Side-chain edits in a minibinder against a putative HTH-type transcriptional regulator

A methionine stood midway along the target strand that paired with the binder, with several binder side chains gathered around it. The target was a putative HTH-type transcriptional regulator, and the binder was a 92-residue minibinder. All structures and outcomes here were computed rather than measured, and real binding may differ.

Target sequence: MITAYILIVVKSGSEEKVAKRLSADQRVKDVNIVYGEYDIISKVTTENMEDLQKFIIKNIRSIKEVQRTSTMISLK

Starting binder sequence: DNNGKSAVLIINLPDASLEELLALLEGGLKIVKSWIKNGVTNIEAIINIEDGKYADLMIRLAAEVAEDESLNAEEKLKLLIKKVKKAIKEQQ

Here is the predicted structure of the unmutated complex.
Amino acid sequence: MITAYILIVVKSGSEEKVAKRLSADQRVKDVNIVYGEYDIISKVTTENMEDLQKFIIKNIRSIKEVQRTSTMISLK
Amino acid sequence: DNNGKSAVLIINLPDASLEELLALLEGGLKIVKSWIKNGVTNIEAIINIEDGKYADLMIRLAAEVAEDESLNAEEKLKLLIKKVKKAIKEQQ
């Protein structure tokens, strides 16, 4: 089980649309629209590395309004 | 959890060469080792992987070590460093 926090920059005005789309996936445990350098913080849990990597590539980066991401992975 | 002192370190991995990313990880490991020497017992190392040329590789390697529940933070960070060194060697 892996927990990651994905920090997302989206096209201006699309924050709620993208957040709603992310919330529909069961791997997404929490989504918050925030102020600052990033627009959305998404908490994601997956069973393993392959599922996390596929989720980021296929389910987050595929969203056309997503401009940039940063991925935080906890080692503990 | 009542195991004493706790510390969290964030290691930022920007869009940079593998050698630069390795140096950042090695710097982080030095800090973790110093914490252990000074009595810190609960350590979390957070790998913040910015978008860039090696972002997908770093995500894969960090997630691989993160999923191994038999390793503590220092061991996970050491293993991540070993994997990055291997990736550098394979680039030639």

That methionine was target M72. The binder's second strand and the loop after it made backbone hydrogen bonds with target T69, T71, I73 and L75. Its second helix lay across target I2, M49, Q53 and I56, and its third helix reached target L75 and K76. Each mutant was built on, and compared with, the parent sequence, meaning the best design up to that point.

A63Y/E64M/V65I, all in the binder's second helix, produced much looser predicted binding than the parent sequence. A63 had rested against target M49, and tyrosine also reached target I2. However, positions 64 and 65 let go of target M49 and L75, and binder I59 and R60 lost target I56 and Q53. The large ring may have propped the helix away, although its effect was not isolated.

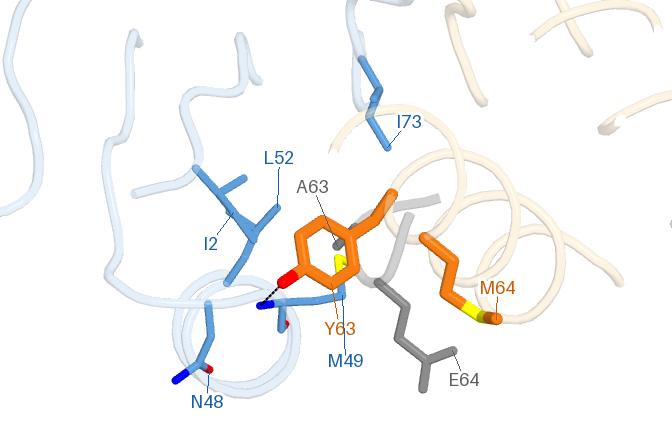
A63Y/E64M near target I2, N48, M49, L52 and I73, with old side chains in gray, new ones in orange and target residues in blue. Here and below, any dashes link polar atoms that lie close in one sampled model; some don't hold up in repeat predictions, and the text doesn't count them.

I47V/A62E made the binder bind far worse in the prediction. Both original residues had met target I73, I47 through strand pairing and A62 through packing from the second helix, and I47 had also touched target L75. The mutant could not be placed reliably on the target. A charge beside a nonpolar side chain was a plausible cause, as was the shorter reach of valine.

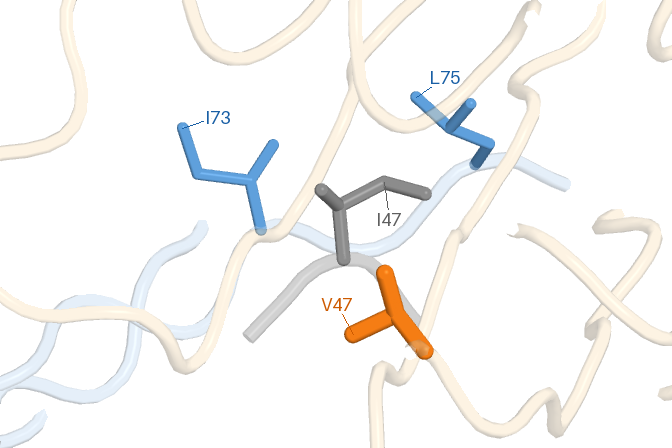
I47V overlaid on the parent's pose, with target I73 and L75.

Applied to the second helix, I59G was predicted to be strongly detrimental. Isoleucine had packed against target I56 and T71, whereas glycine only grazed target I73. Hydrogen bonds to target T69 and S70 also disappeared, though others formed to target Y5 and M1. Removing the side chain probably left a hollow and made the helix more flexible.

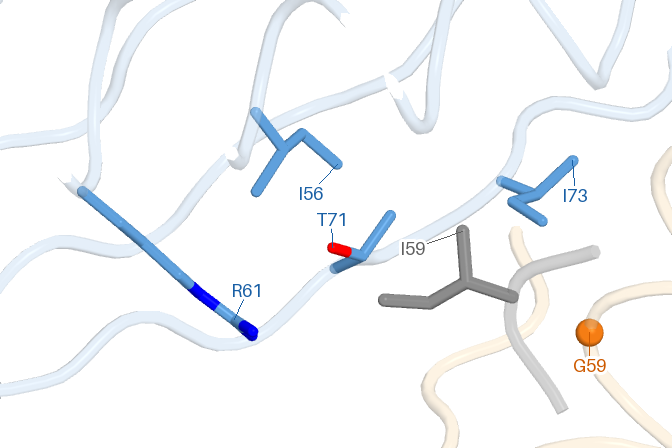
I59G with target I56, R61, T71 and I73.

The N48P/E50P mutant's modelled grip was far looser than before. Binder position 48, in the second strand, still touched target M72 but lost its hydrogen bond to target S70. In the following loop, position 50 lost its faint contacts and D51 no longer paired with target T69. Proline lacks a backbone NH and restricts the chain's shape, which likely suited this pairing segment poorly.

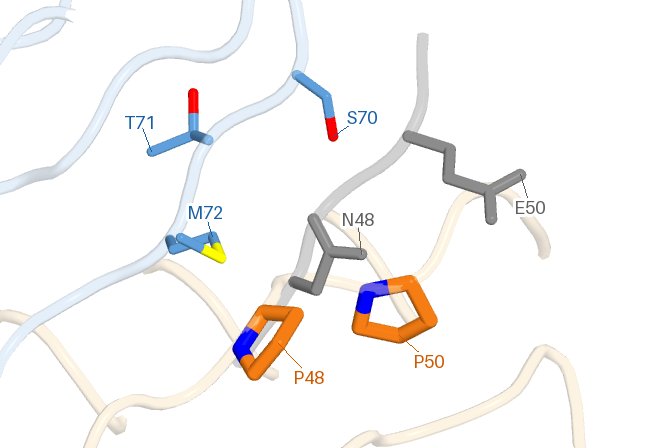
N48P/E50P beside target S70, T71 and M72.

L71E, in the loop after the binder's second helix, produced looser predicted binding than the parent sequence. Leucine and glutamate both only brushed target K76, and contacts were even gained elsewhere, so the interface did not explain the decline.

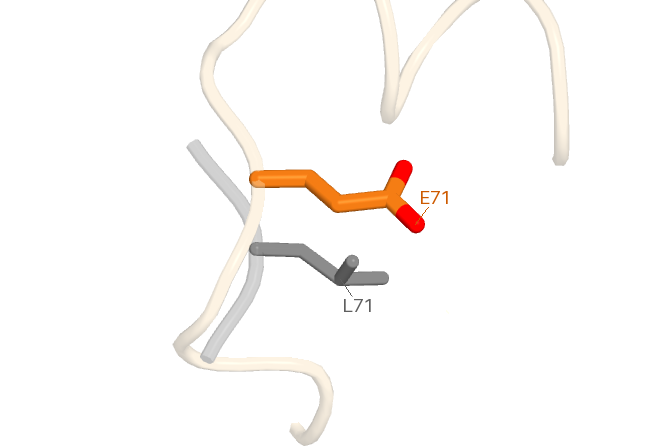
L71E in the binder, with no target residue near enough to draw.

E69D, in the same loop, made the binder bind better in the prediction. The shorter acid stayed at the fringe of target M1, as glutamate had. Elsewhere, binder A66 settled against target I2, while D51 and D56 lost hydrogen bonds to target T69 and Q53. A small repositioning of the second helix may have helped, but the contacts gave no clear reason. E69D was carried forward.

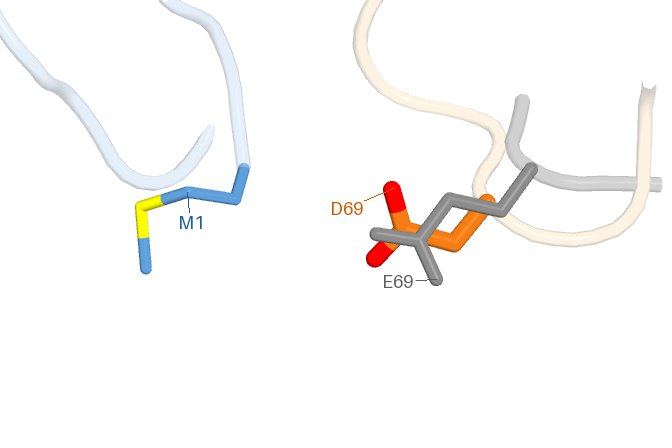
E69D next to target M1.

Applied to this new parent sequence, I46W/L71D was predicted to be strongly detrimental. In the second strand, I46 had touched target M72, and tryptophan spread onto target Y5, I73 and S74 as well. Meanwhile binder I10 lost target M72, and E44 lost its hold on target S74 and K76. The ring may have crowded its neighbors, but L71D, still just grazing target K76, also put an acid where one had already fared worse.

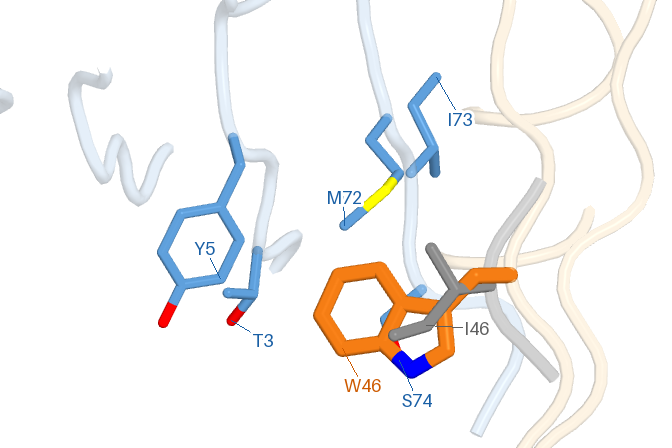
I46W among target T3, Y5, M72, I73 and S74.

The D51S/A63R mutant's computed grip was much looser than the parent's. Serine restored the loop's backbone pairing with target T69. Arginine reached beyond target M49 to I2 and I73, but the second helix lost its packing on target I56 and Q53, as in the mutant containing A63Y. That repetition suggested too little room at binder position 63.

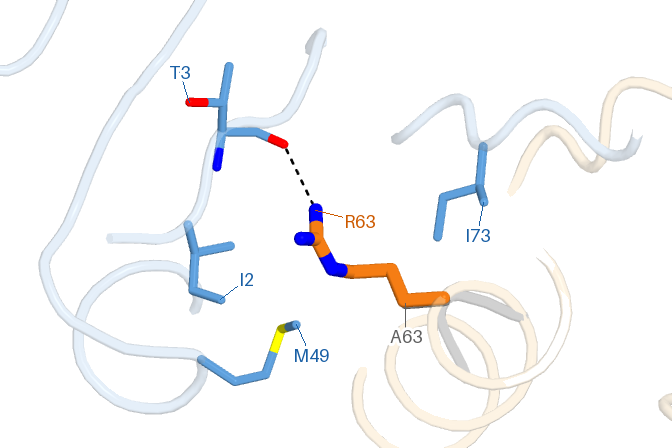
A63R with target I2, T3, M49 and I73, the parent overlaid on the mutant's pose.

A45K, in the second strand, produced far looser predicted binding than the parent sequence. Its backbone hydrogen bond with target L75 survived, and binder D51 gained polar contacts. However, binder V65 left target L75, A66 left target I2, and binder K76 lost its bond to the backbone of target K76. A long, charged side chain apparently disturbed the packing at this end.

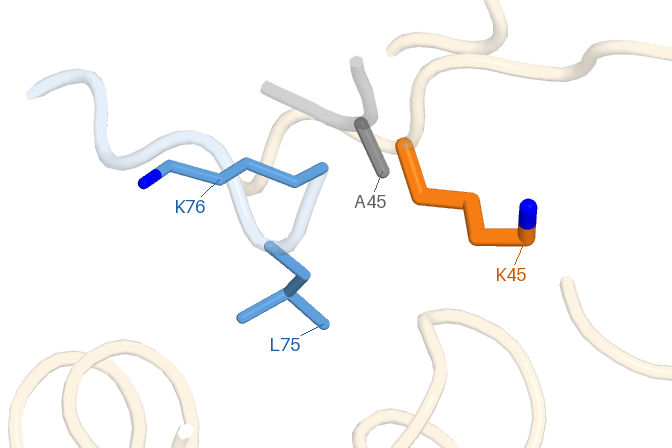
A45K beside target L75 and K76.

D51Q/E67S made the binder bind far worse in the calculation. In the loop, glutamine replaced faint contacts with packing on target R61 and R68 and hydrogen bonds to target T69. In the second helix, serine kept target I2 but gave up E67's contact with target N48 and its hydrogen bond to the target M49 backbone. That loss may have outweighed the gains, though neither edit was tested alone.

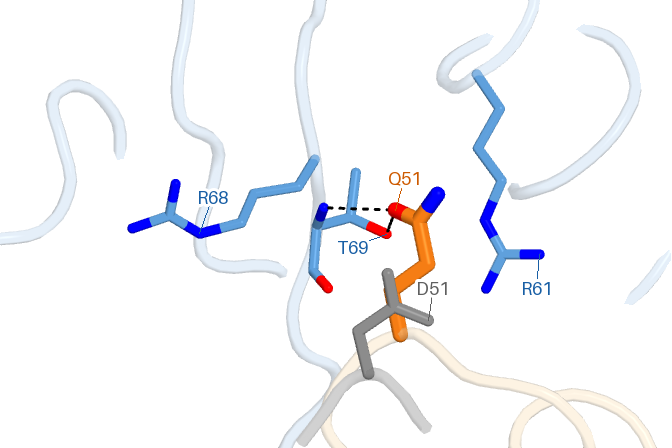
D51Q with target R61, R68 and T69.

Applied to the third helix, L80K was predicted to be highly detrimental. Leucine had made only glancing contact with target L75, yet no dependable bound arrangement emerged for the mutant. L80 may have mainly supported the binder's own nonpolar core, where a charge would be costly.

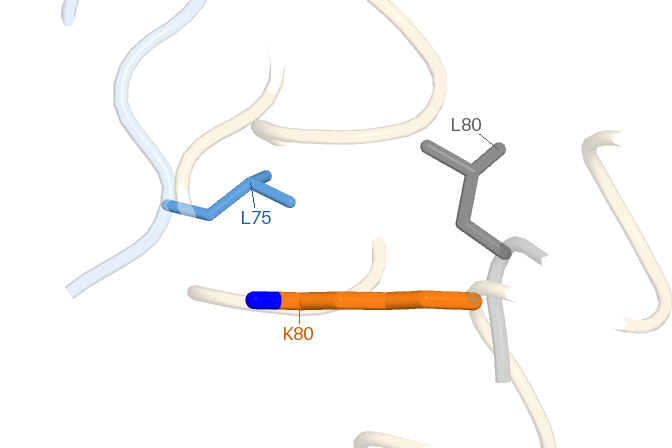
L80K overlaid on the parent's pose, with target L75.

The I47L/A66Y mutant's predicted grip was looser than before. Leucine preserved the strand's contacts with target I73 and L75. In the second helix, tyrosine kept target I2, added target I73 and hydrogen-bonded to the target T3 backbone. However, binder E67 lost its packing on target I2 and N48, and I59 lost target I56. The ring seemed to gain its contacts at the expense of the rest of the helix.

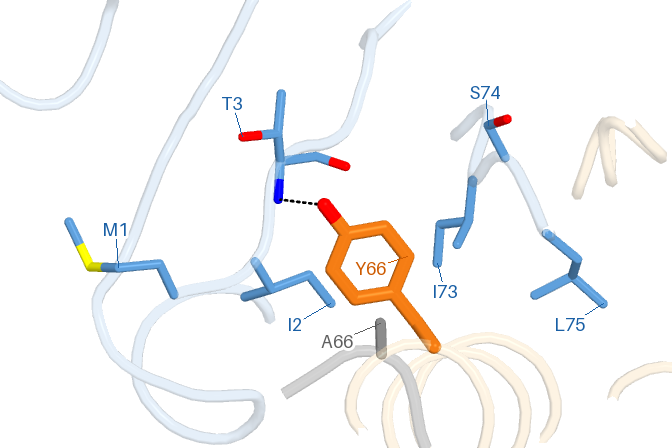
A66Y among target M1, I2, T3, I73, S74 and L75.

E50H, in the loop after the second strand, produced predicted binding about equivalent to that of the parent sequence. Glutamate had skimmed target S70, and histidine skimmed target Y38 and T69 too, without packing firmly on any of them. The parent sequence stayed as it was.

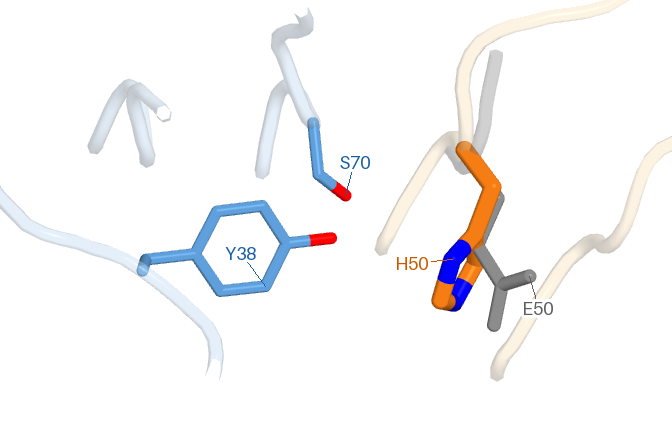
E50H near target Y38 and S70.

N48H/D51E/R60K made the binder bind better in the model. In the second strand, histidine kept the hydrogen bond to target S70 and the packing on target M72 while adding target L7, although binder I10 left M72. The longer acid at loop position 51 lay against target R68 and T69 and bonded to the T69 backbone. In the helix, lysine met target M49 and Q53 as arginine had. Extra reach at 48 or 51 may have helped, but no edit was isolated. All three were carried forward.

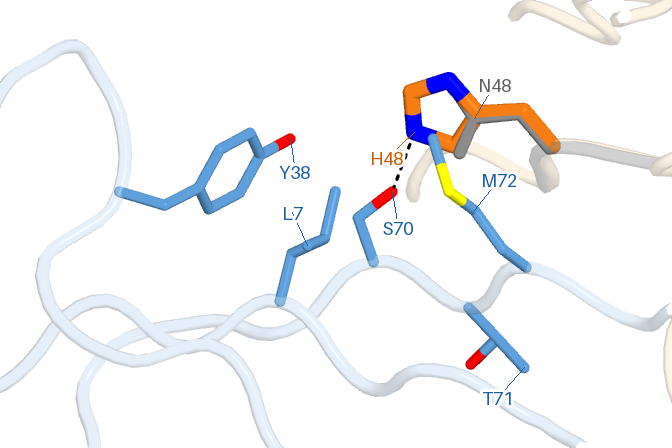
N48H with target L7, Y38, S70, T71 and M72.

Applied to the updated parent sequence, A63T was predicted to be strongly detrimental. Threonine touched target I2 and I73 in addition to M49, and binder A66 lost target I2. This single edit supported what the tyrosine and arginine mutants had suggested: the helix probably sat too close to the target here for anything larger than alanine.

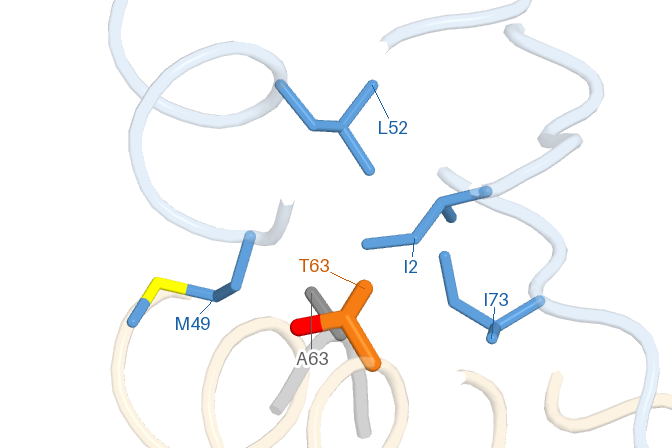
A63T with target I2, M49, L52 and I73.

The I43V mutant's modelled grip was about as tight as before. Either side chain at this second-strand position lay at the margin of target L75 and K76, so losing a methyl group apparently mattered little. The edit was not kept.

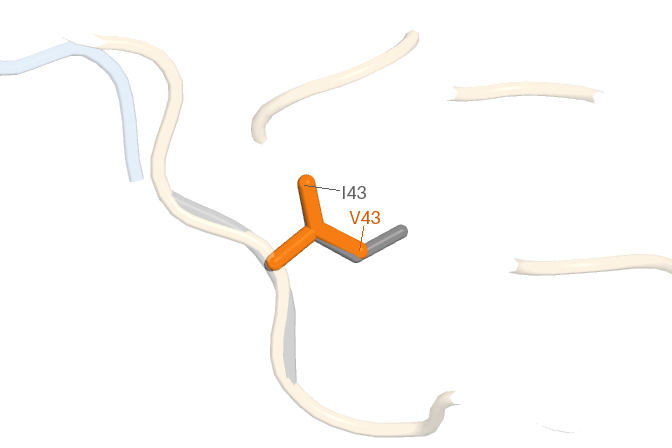
I43V in the binder, with no target residue within drawing range.

V8T/I43V/V65A produced roughly the same predicted binding as the parent sequence. Position 8, in the first strand, had no lasting target contact either way, and 43 remained peripheral. Shortening V65 removed its contact with target L75, but binder L77 now packed there, possibly compensating. None of these edits was retained.

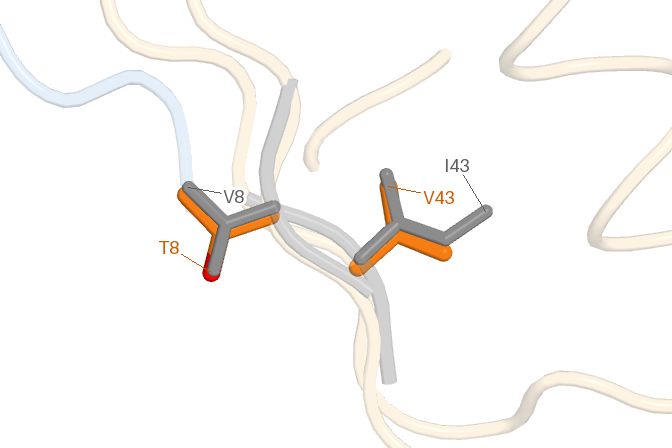
V8T/I43V in the binder, with no target residue close enough to show.

D1S/E50H made the binder bind better in the prediction. Its first residue had no stable target contact before or after. Histidine at loop position 50 lightly touched target Y38 as well as S70, and binder E51 lost its hydrogen bond to target T69. These contacts did not explain the gain. E50H alone had been neutral on an earlier parent, so D1S or the new neighbors H48 and E51 may have mattered. Both edits were carried forward.

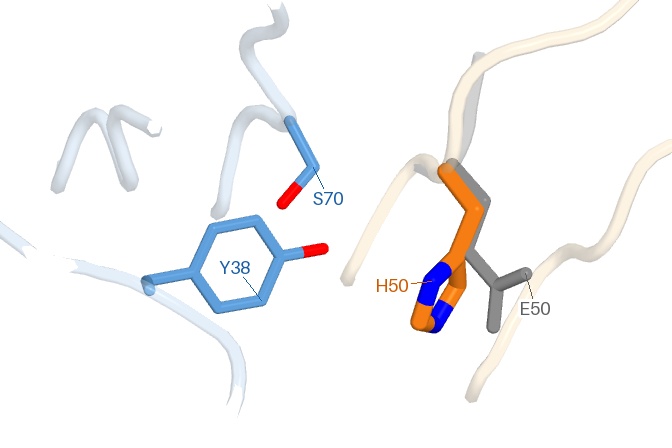
E50H alongside target Y38 and S70.

Applied to that parent sequence, N12T/V65A was predicted to be about neutral. Neither residue at first-strand position 12 engaged the target. Alanine at 65 again gave up target L75 while binder L77 gained it, suggesting that the valine was replaceable. The edits were not kept.

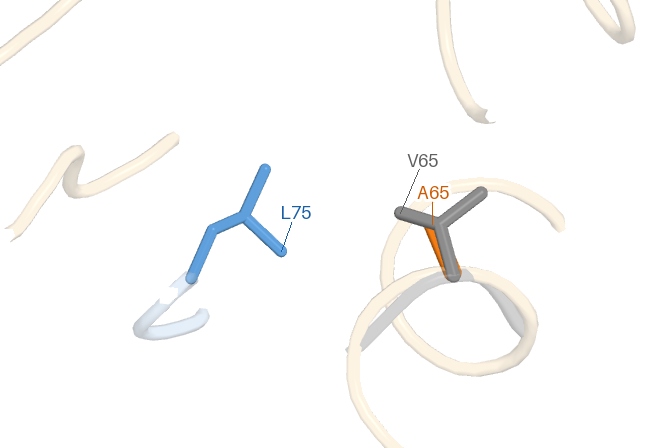
V65A beside target L75.

The best design overall carried D1S/N48H/E50H/D51E/R60K/E69D. It was predicted to bind far better than the start, with a confidently modelled interface.

Final binder sequence: SNNGKSAVLIINLPDASLEELLALLEGGLKIVKSWIKNGVTNIEAIIHIHEGKYADLMIKLAAEVAEDDSLNAEEKLKLLIKKVKKAIKEQQ

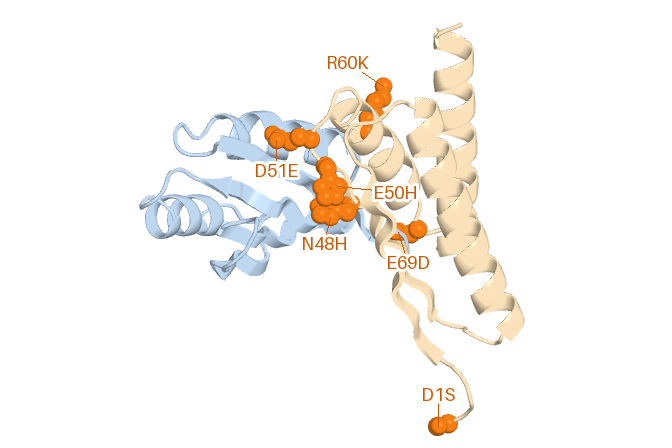
The whole final complex, with the target in pale blue, the binder in pale orange and side chains that differ from the start as orange spheres.

The predictions favored a binder that paired a strand with this target and laid a helix closely beside it. Binder A45, I47 and I49 supplied backbone hydrogen bonds to target L75, I73 and T71. I46 and H48 covered target M72, with histidine able both to pack on target L7 and to bond to target S70. At the edges, the favored design had binder E44 bonded to target S74, E51 against target R68, D56 in a salt bridge with target R61, and K76 bonded to the target's terminal backbone.

Along the helix, the predictions favored a substantial nonpolar side chain at 59 and alanine at 63, facing target M49. Evidence from combined edits also pointed to alanines at 62 and 66 and a glutamate at 67 long enough to reach the target M49 backbone. In the following loop, aspartate was preferred to glutamate at 69, while binder positions 43 and 65 tolerated smaller nonpolar residues.

The predictions disfavored lysine at binder positions 45 and 80, an acid at 71, glycine at 59 and added bulk at 63. Prolines at 48 and 50, an acid at 62 and large rings at 46 or 66 were also suspect, though never tested alone. Larger side chains often gained contacts while their neighbors lost them, so the favored designs were those that preserved the close fit of strand and helix together.